# Editing a minibinder against a PTS EIIA type-2 domain-containing protein

The target is a PTS EIIA type-2 domain-containing protein from unclassified Candidatus Omnitrophota.

Target sequence: MQIDILEYLDKRDILFKIKGKGKKSVITFFVDHLISTKKVDKKYRKEIIKSLLQREEMGSTAIGGGVALPHARLESVKKVVLCLGISPQGINFDSLDGEPVYIIALLLSHHKEAGLHLKILALLARILKDKYFVQRLKEVSQQEEVISLLRRQQSLVE

Starting binder sequence: MKKILEKANRYLDKAAKYLYKGDNKKALKYIKKLAKIIKDYGAEHPDPFFHLTVAVRIGLIIIAQ

Structure prediction before any mutation:
Amino acid sequence: MQIDILEYLDKRDILFKIKGKGKKSVITFFVDHLISTKKVDKKYRKEIIKSLLQREEMGSTAIGGGVALPHARLESVKKVVLCLGISPQGINFDSLDGEPVYIIALLLSHHKEAGLHLKILALLARILKDKYFVQRLKEVSQQEEVISLLRRQQSLVE
Amino acid sequence: MKKILEKANRYLDKAAKYLYKGDNKKALKYIKKLAKIIKDYGAEHPDPFFHLTVAVRIGLIIIAQ
Repeated sequence: MQIDILEYLDKRDILFKIKGKGKKSVITFFVDHLISTKKVDKKYRKEIIKSLLQREEMGSTAIGGGVALPHARLESVKKVVLCLGISPQGINFDSLDGEPVYIIALLLSHHKEAGLHLKILALLARILKDKYFVQRLKEVSQQEEVISLLRRQQSLVE
Repeated sequence: MKKILEKANRYLDKAAKYLYKGDNKKALKYIKKLAKIIKDYGAEHPDPFFHLTVAVRIGLIIIAQ
């Protein structure tokens, strides 16, 4: 099964101004943004935030190299939603390597999409492992540039 | 090394396939095979296997839920 990350990423869900100083507040900020762009229903806000934080408690999704991949599968999320945040200044996300996080890729999926969920996260990890690509993402300030960079990087790793 | 990584990626694909089918037993089988490759080769060559270690962790969490 071939995955195209850009099928799941609305440009309006590419964030450059992330509010929050820690894991919980940043996750809350992302969920509130996805409510504002109608990707998730406001009535499930608390459930979604709780699921994301419960996943983080099972082991930080900060994968090193300045990247975190918070994720959850829920029945209240009807289709795959990807939200990408870029913070050149860095966020304290409890990374295992002790480094700030500069790129956050948050993924929500329906509970039954377990295989797709796994494949998307594995591909994101592969794309975002490249420290030169991460540095390029930190230097752009427009959603269209992010989309172009992701398209190119995805083709290079596949 | 390239041949080992190709094998590992095939195990990831199979794990994802069986998760799609709801066959957690077979999905776990291939996650364990993937984890063994990472154990056997990942200490000496951690960078090529990094995304696969992420995938193993995520796959185990999915199966546990």

Every structure and every effect on binding described here comes from a computer model's assessment of the interface, and none has been measured.

## Trial 1: I62Y

The I62Y mutation is predicted to compromise affinity relative to the parent, meaning the best design so far, here the starting sequence. In the binder's third helix, I62 rests against target R73 and A114, and its backbone hydrogen-bonds to R73. With tyrosine, the model cannot place the binder reliably. The large ring may not fit the space that isoleucine occupies, and I62 stays.

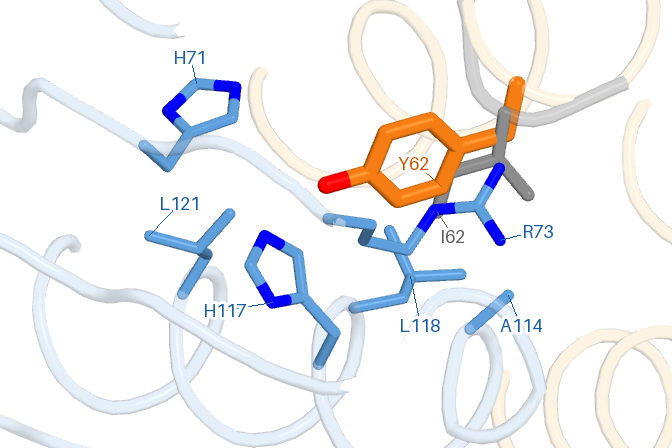
I62Y is shown with the old side chain in gray, the new one in orange, and target residues including R73, A114 and H117 in blue. Dashes in these pictures mark polar contacts in a single prediction; some don't hold up in repeat predictions, and the text doesn't count them.

## Trial 2: L19R

Under L19R, modelled binding to the target is worse. L19, in the binder's first helix, lies against the nonpolar side chains of target A114 and L118. The arginine variant has no dependable bound structure, but a likely problem is that this patch offers a charge nothing in exchange for the water it must shed. The parent keeps leucine.

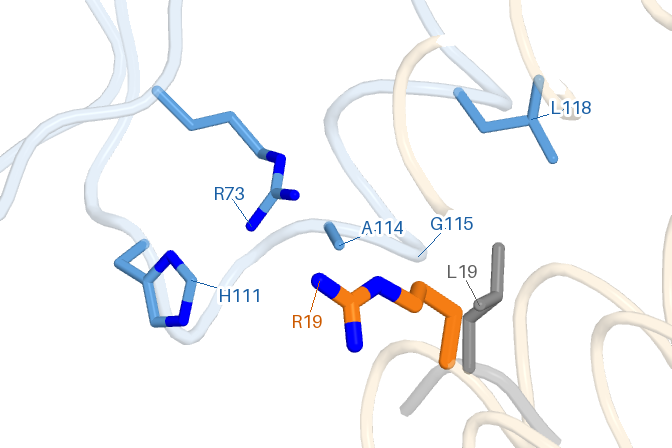
L19R is shown with target R73, H111, A114, G115 and L118.

## Trial 3: I62V

With I62V in place, the target is predicted to be engaged less well than by the parent. Valine keeps the branched, nonpolar character of isoleucine and is just one carbon smaller, yet the binder's placement becomes uncertain. That carbon may be needed to fill the space beside target R73 and A114. The edit is dropped.

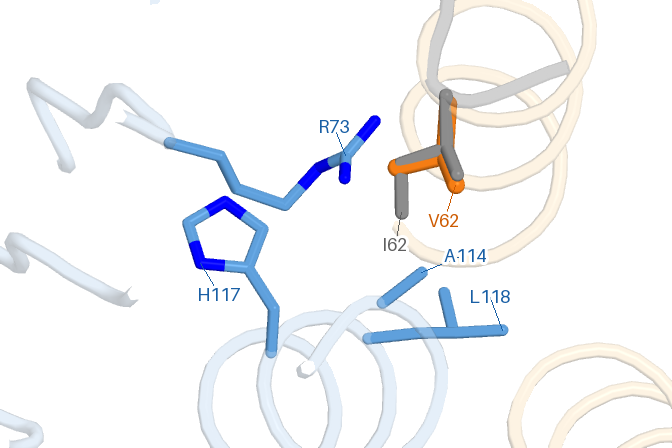
I62V appears beside target R73, A114, H117 and L118.

## Trial 4: I61Q

The expectation is that I61Q leaves binding about unchanged. In the third helix, binder I61 leans on target R55 and M58. Glutamine keeps the M58 contact and hydrogen-bonds to R55, so a polar interaction seems to compensate for the lost nonpolar packing. An even trade does not displace the parent, and I61 remains.

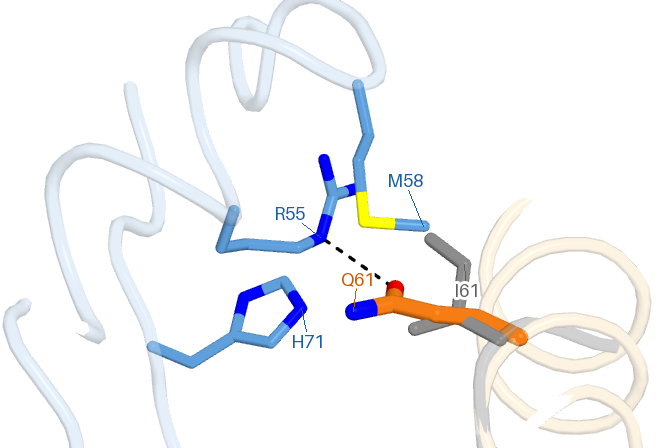
I61Q is drawn with target R55, M58 and H71.

## Trial 5: L12Y

After L12Y, the computed affinity is about the same. Binder L12, in the first helix, touches target L118, and tyrosine extends that reach to K119 and A122. Elsewhere, however, binder A16 loses target G115 and binder H51 loses target A125. The gains and losses may cancel, which is a reason to inspect the whole interface after any edit. L12 is retained.

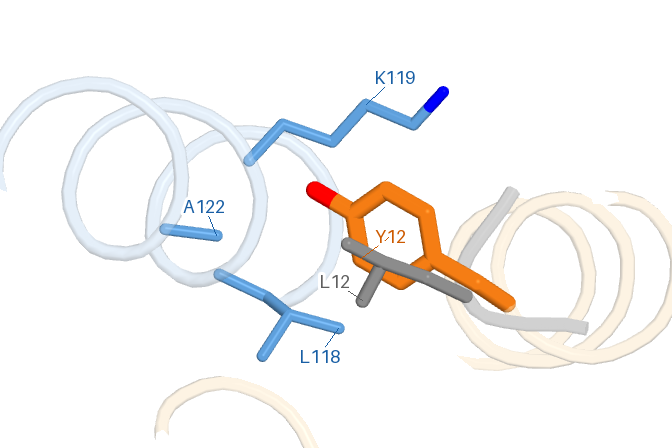
L12Y is shown with target L118, K119 and A122.

## Trial 6: L19K

In the L19K variant, predicted recognition of the target is far poorer than in the parent. Where leucine covers target A114 and L118, lysine yields no trustworthy complex. Like arginine, it brings a positive charge to a nonpolar patch, and its hydrocarbon stem apparently cannot make up for that. The edit is discarded.

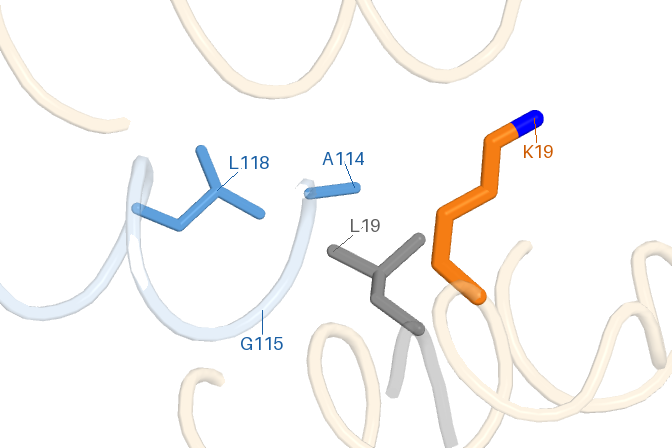
L19K appears with target A114, G115 and L118.

## Trial 7: L19M

The L19M mutation is predicted to spare affinity for the target. Methionine preserves the contacts with target A114 and L118 and adds G115, while binder I62 gains a contact with target L118. Set beside arginine and lysine, this suggests that nonpolar character matters more at position 19 than exact shape. The added contacts bring no clear advantage, so L19 stays.

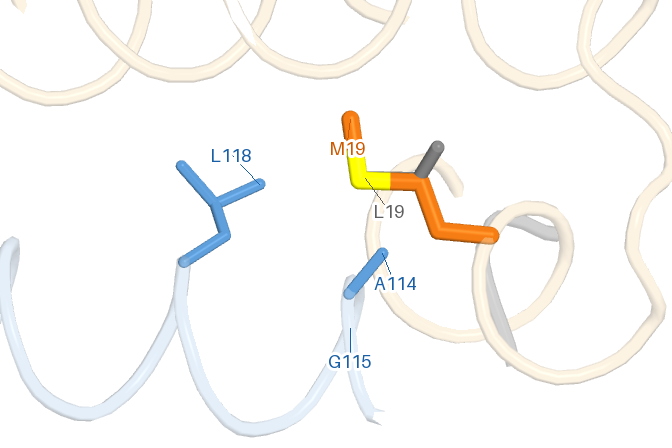
L19M is drawn beside target A114, G115 and L118.

## Trial 8: I62T

Under I62T, binding is computed to be worse. Threonine is shaped like valine, with a hydroxyl replacing a methyl group, so it offers target R73 and A114 less nonpolar surface than isoleucine does. No reliable arrangement of the complex emerges. Together with tyrosine and valine, it points to a site that needs a close nonpolar fit, and the parent stands.

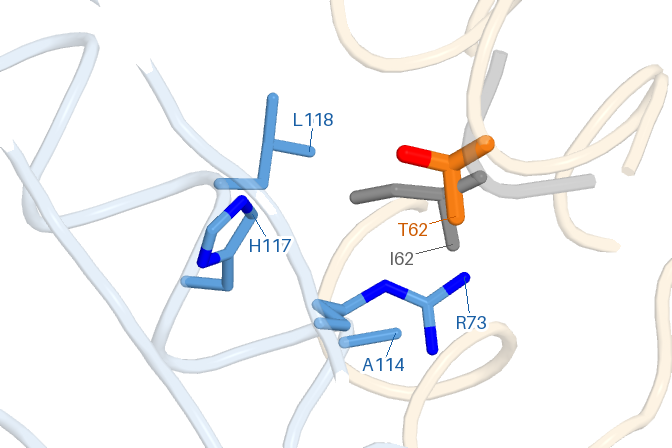
I62T is shown among target R73, A114, H117 and L118.

## Trial 9: D40K

With D40K in place, the target is expected to be engaged about as well as by the parent. Position 40 lies in the binder's second helix, where neither aspartate nor lysine makes lasting contact with the target. That probably explains why even a charge reversal has so little effect. The edit is not carried forward.

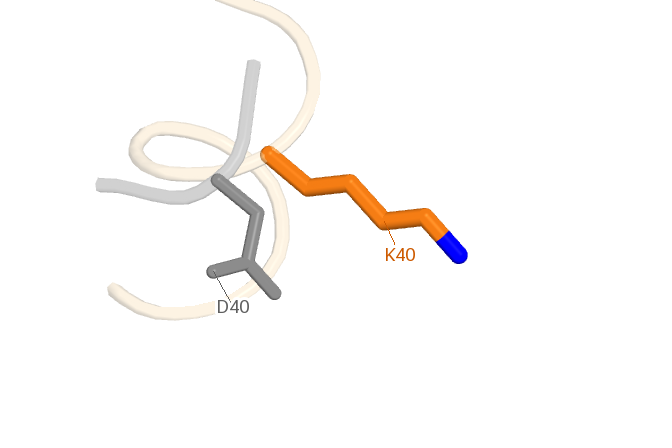
D40K is shown with no target residue near enough to draw.

## Trial 10: I58Q

The prediction is that I58Q weakens binding. Binder I58, in the third helix, nestles against target H71, L118 and L121, and with glutamine the model finds no convincing way to seat the binder. An amide is costly to bury against leucines, which cannot satisfy its hydrogen bonds. This may be why the substitution tolerated at binder position 61, where target R55 offers a partner, does harm here. I58 is kept.

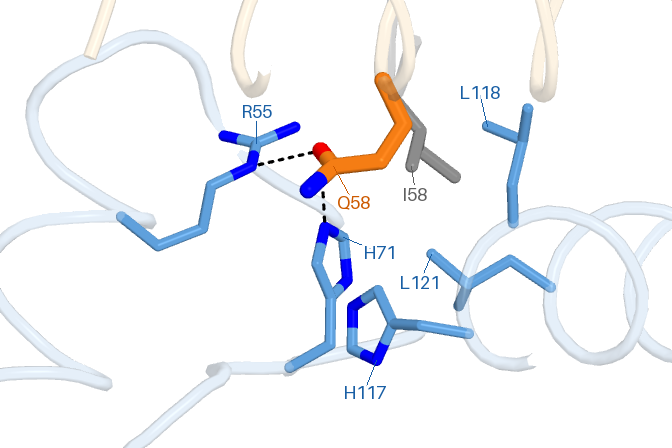
I58Q appears with target R55, H71, H117, L118 and L121.

## Trial 11: Q65D

After Q65D, the modelled affinity is essentially the same. Q65, the binder's C-terminal residue, hydrogen-bonds to target R73, and aspartate turns this into a salt bridge. A charge pair at a chain end often adds little, because water competes for both partners and the end tends to move. The parent retains Q65.

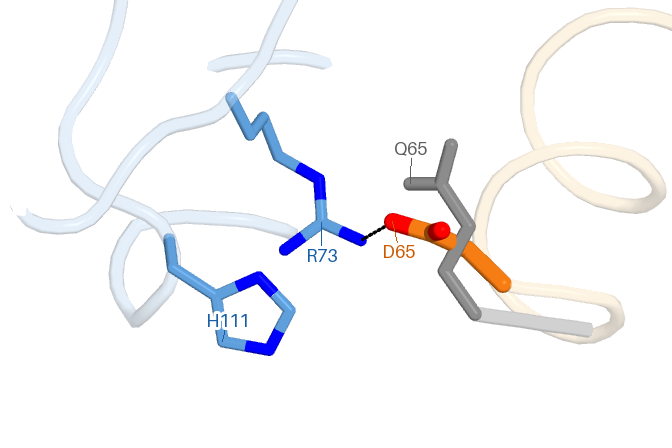
Q65D is drawn with target R73 and H111.

## Trial 12: D47E

In the D47E variant, predicted recognition of the target is improved over the parent. D47, in the binder's third helix, only grazes target K129. Glutamate carries the same charge on a side chain one carbon longer and forms a salt bridge with that lysine, so reach is the likely source of the gain. The D47E design becomes the parent.

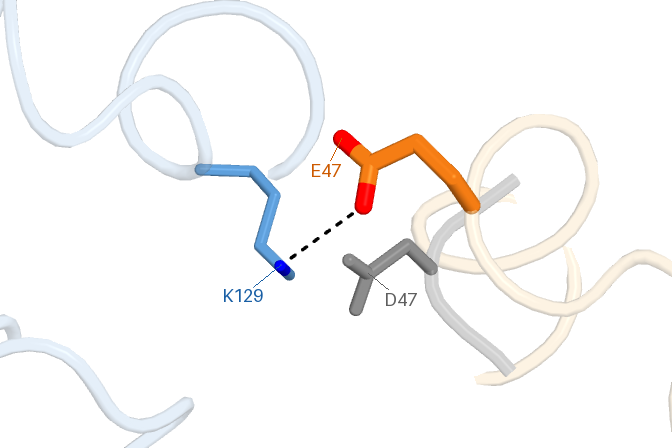
D47E is shown with target K129.

## Trial 13: H51Y

The H51Y mutation greatly boosts predicted affinity for the target. At this third-helix position, histidine and tyrosine both lie against target A125 and R126, so the contact partners alone do not explain the gain. Plausibly, the larger ring covers the alanine and the arginine's hydrocarbon stem more fully. Y51 joins E47 in the parent.

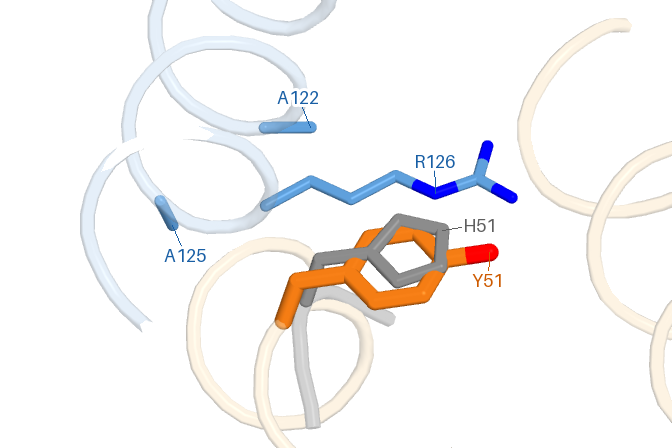
H51Y appears beside target A122, A125 and R126.

## Trial 14: Y51N

Under Y51N, binding is predicted to be far worse. Asparagine is small and polar, with no ring to lay across target A125 and R126, and the modelled complex becomes unreliable. This supports the inference that binder position 51 benefits from a broad aromatic surface. Tyrosine stays.

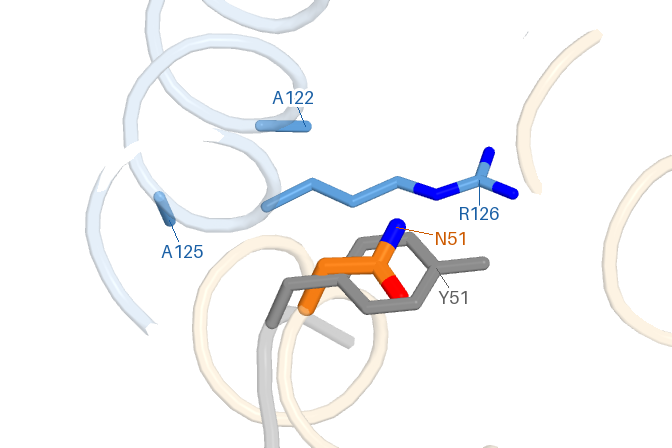
Y51N is drawn with target A122, A125 and R126.

## Trial 15: L19K

With L19K in place, now alongside E47 and Y51, modelled engagement of the target is far worse than the parent's. Leucine still meets target A114 and L118 in the parent, and lysine again leaves the binder without a credible placement. Gains in the third helix apparently cannot offset a charge at this first-helix site. The edit is again dropped.

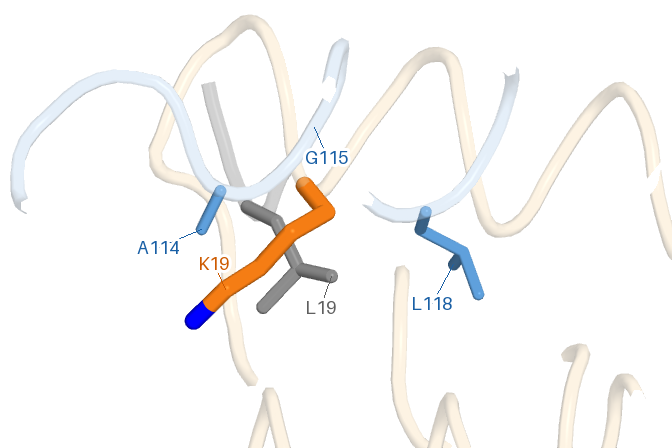
L19K is shown beside target A114, G115 and L118.

## Trial 16: A55S

The expectation is that A55S weakens binding severely. Alanine and serine at this third-helix position both just brush target L118 and A122, and binder Y51 even gains a contact with target K129. The contacts do not account for so large a loss. Serine might put an unsatisfied hydroxyl in a nonpolar gap or make the helix less stable, but both ideas are conjecture. A55 remains.

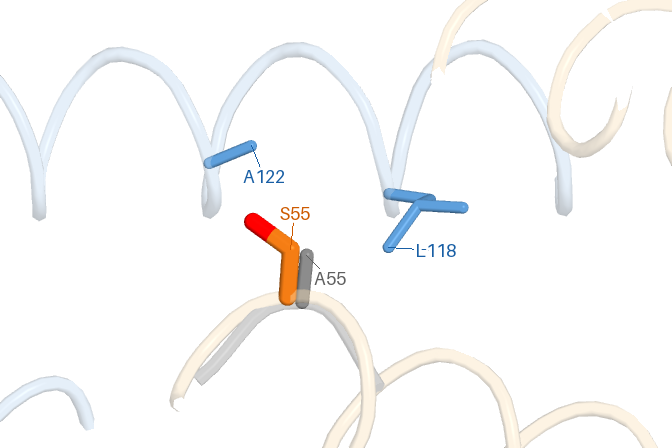
A55S appears with target L118 and A122.

## Trial 17: D13Q

After D13Q, the computed affinity is much lower. D13, in the binder's first helix, forms a salt bridge with target K119. Glutamine can hydrogen-bond but has no charge, and the variant gives no well-defined complex. The charge pair probably helps hold this helix against the target, and the parent keeps D13.

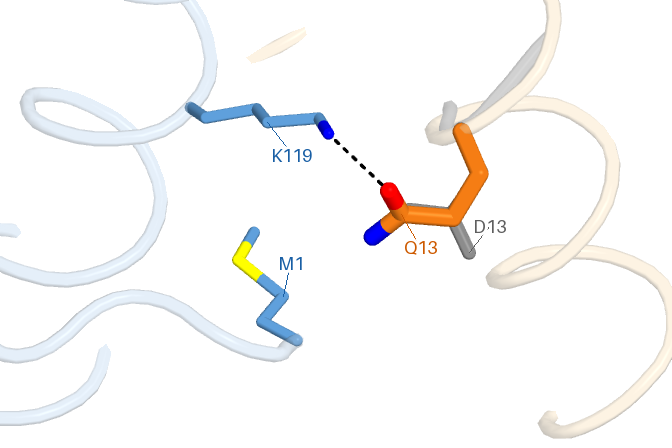
D13Q is drawn with target M1 and K119.

## Trial 18: I62W

In the I62W variant, recognition of the target is predicted to be far poorer than in the parent. Binder I62 now sits against target R73, A114 and H117, while tryptophan leaves the binding geometry unresolved. Its bulky ring system probably crowds the site. With both larger and smaller replacements faring worse, isoleucine appears well matched to the space and is kept.

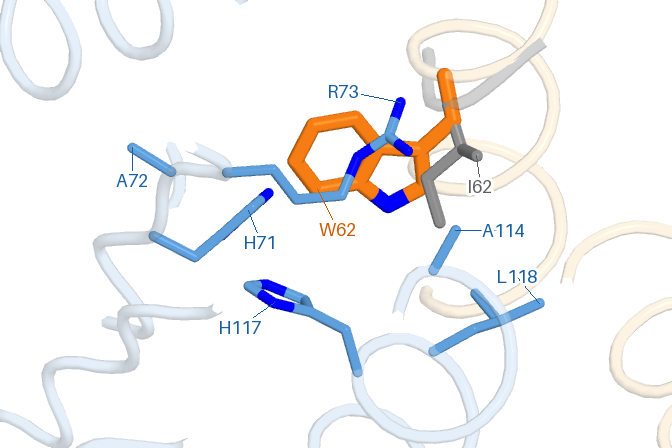
I62W is shown among target H71, R73, A114, H117 and L118.

## Trial 19: Y20E

The Y20E mutation is predicted to boost affinity for the target. Y20, in the binder's first helix, makes only glancing contact with target G115. Glutamate settles against target E113 and G115 and hydrogen-bonds to the backbone of G115 and L116. These two residues lie at the start of a target helix, where backbone NH groups lack helical partners and favor a negative charge. Glutamate probably caps that helix, and the edit is kept.

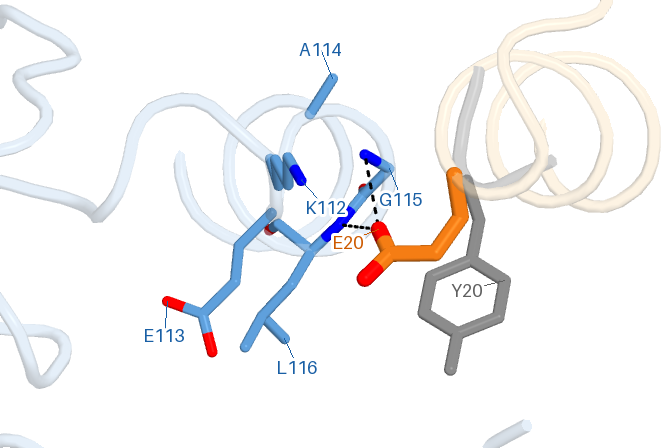
Y20E appears with target E113, A114, G115 and L116.

## The resulting design

The best design carries Y20E, D47E and H51Y. Its predicted binding is far better than that of the starting design, and its interface is modelled with confidence.

Final binder sequence: MKKILEKANRYLDKAAKYLEKGDNKKALKYIKKLAKIIKDYGAEHPEPFFYLTVAVRIGLIIIAQ

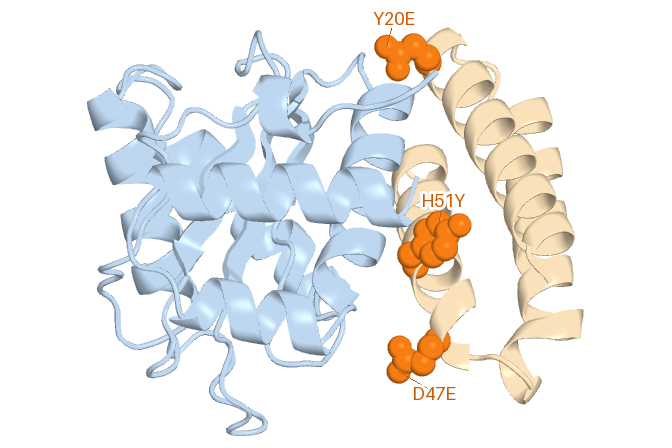
The whole final complex is shown with the target in pale blue, the binder in pale orange, and the side chains changed by Y20E, D47E and H51Y as orange spheres.

## What this target wants from a binder

The predictions favor a nonpolar face, built from the binder's first and third helices, laid along the target's helical stretch from A114 to K129. Binder L12, L19 and I58 gather around target L118, while binder A16, F50 and V54 extend the packing. Position 19 accepts leucine or methionine, whereas position 62, beside target R73 and A114, prefers isoleucine to every replacement tried. Tyrosine at binder position 51, against target A125 and R126, gives the largest predicted gain.

Around this face, the predictions favor acidic side chains that reach a specific partner: binder D13 for target K119, and binder E20 for the backbone of target G115 and L116. Glutamate is also favored at binder position 47, although its salt bridge to target K129 is not a steady feature of the final model. Binder positions 12, 40, 61 and 65 each tolerate the one alternative tried, without benefit.

The predictions argue against a positive charge at binder position 19, loss of the charge at 13, glutamine at 58, serine at 55, a small polar residue at 51, and either an aromatic or a smaller side chain at 62.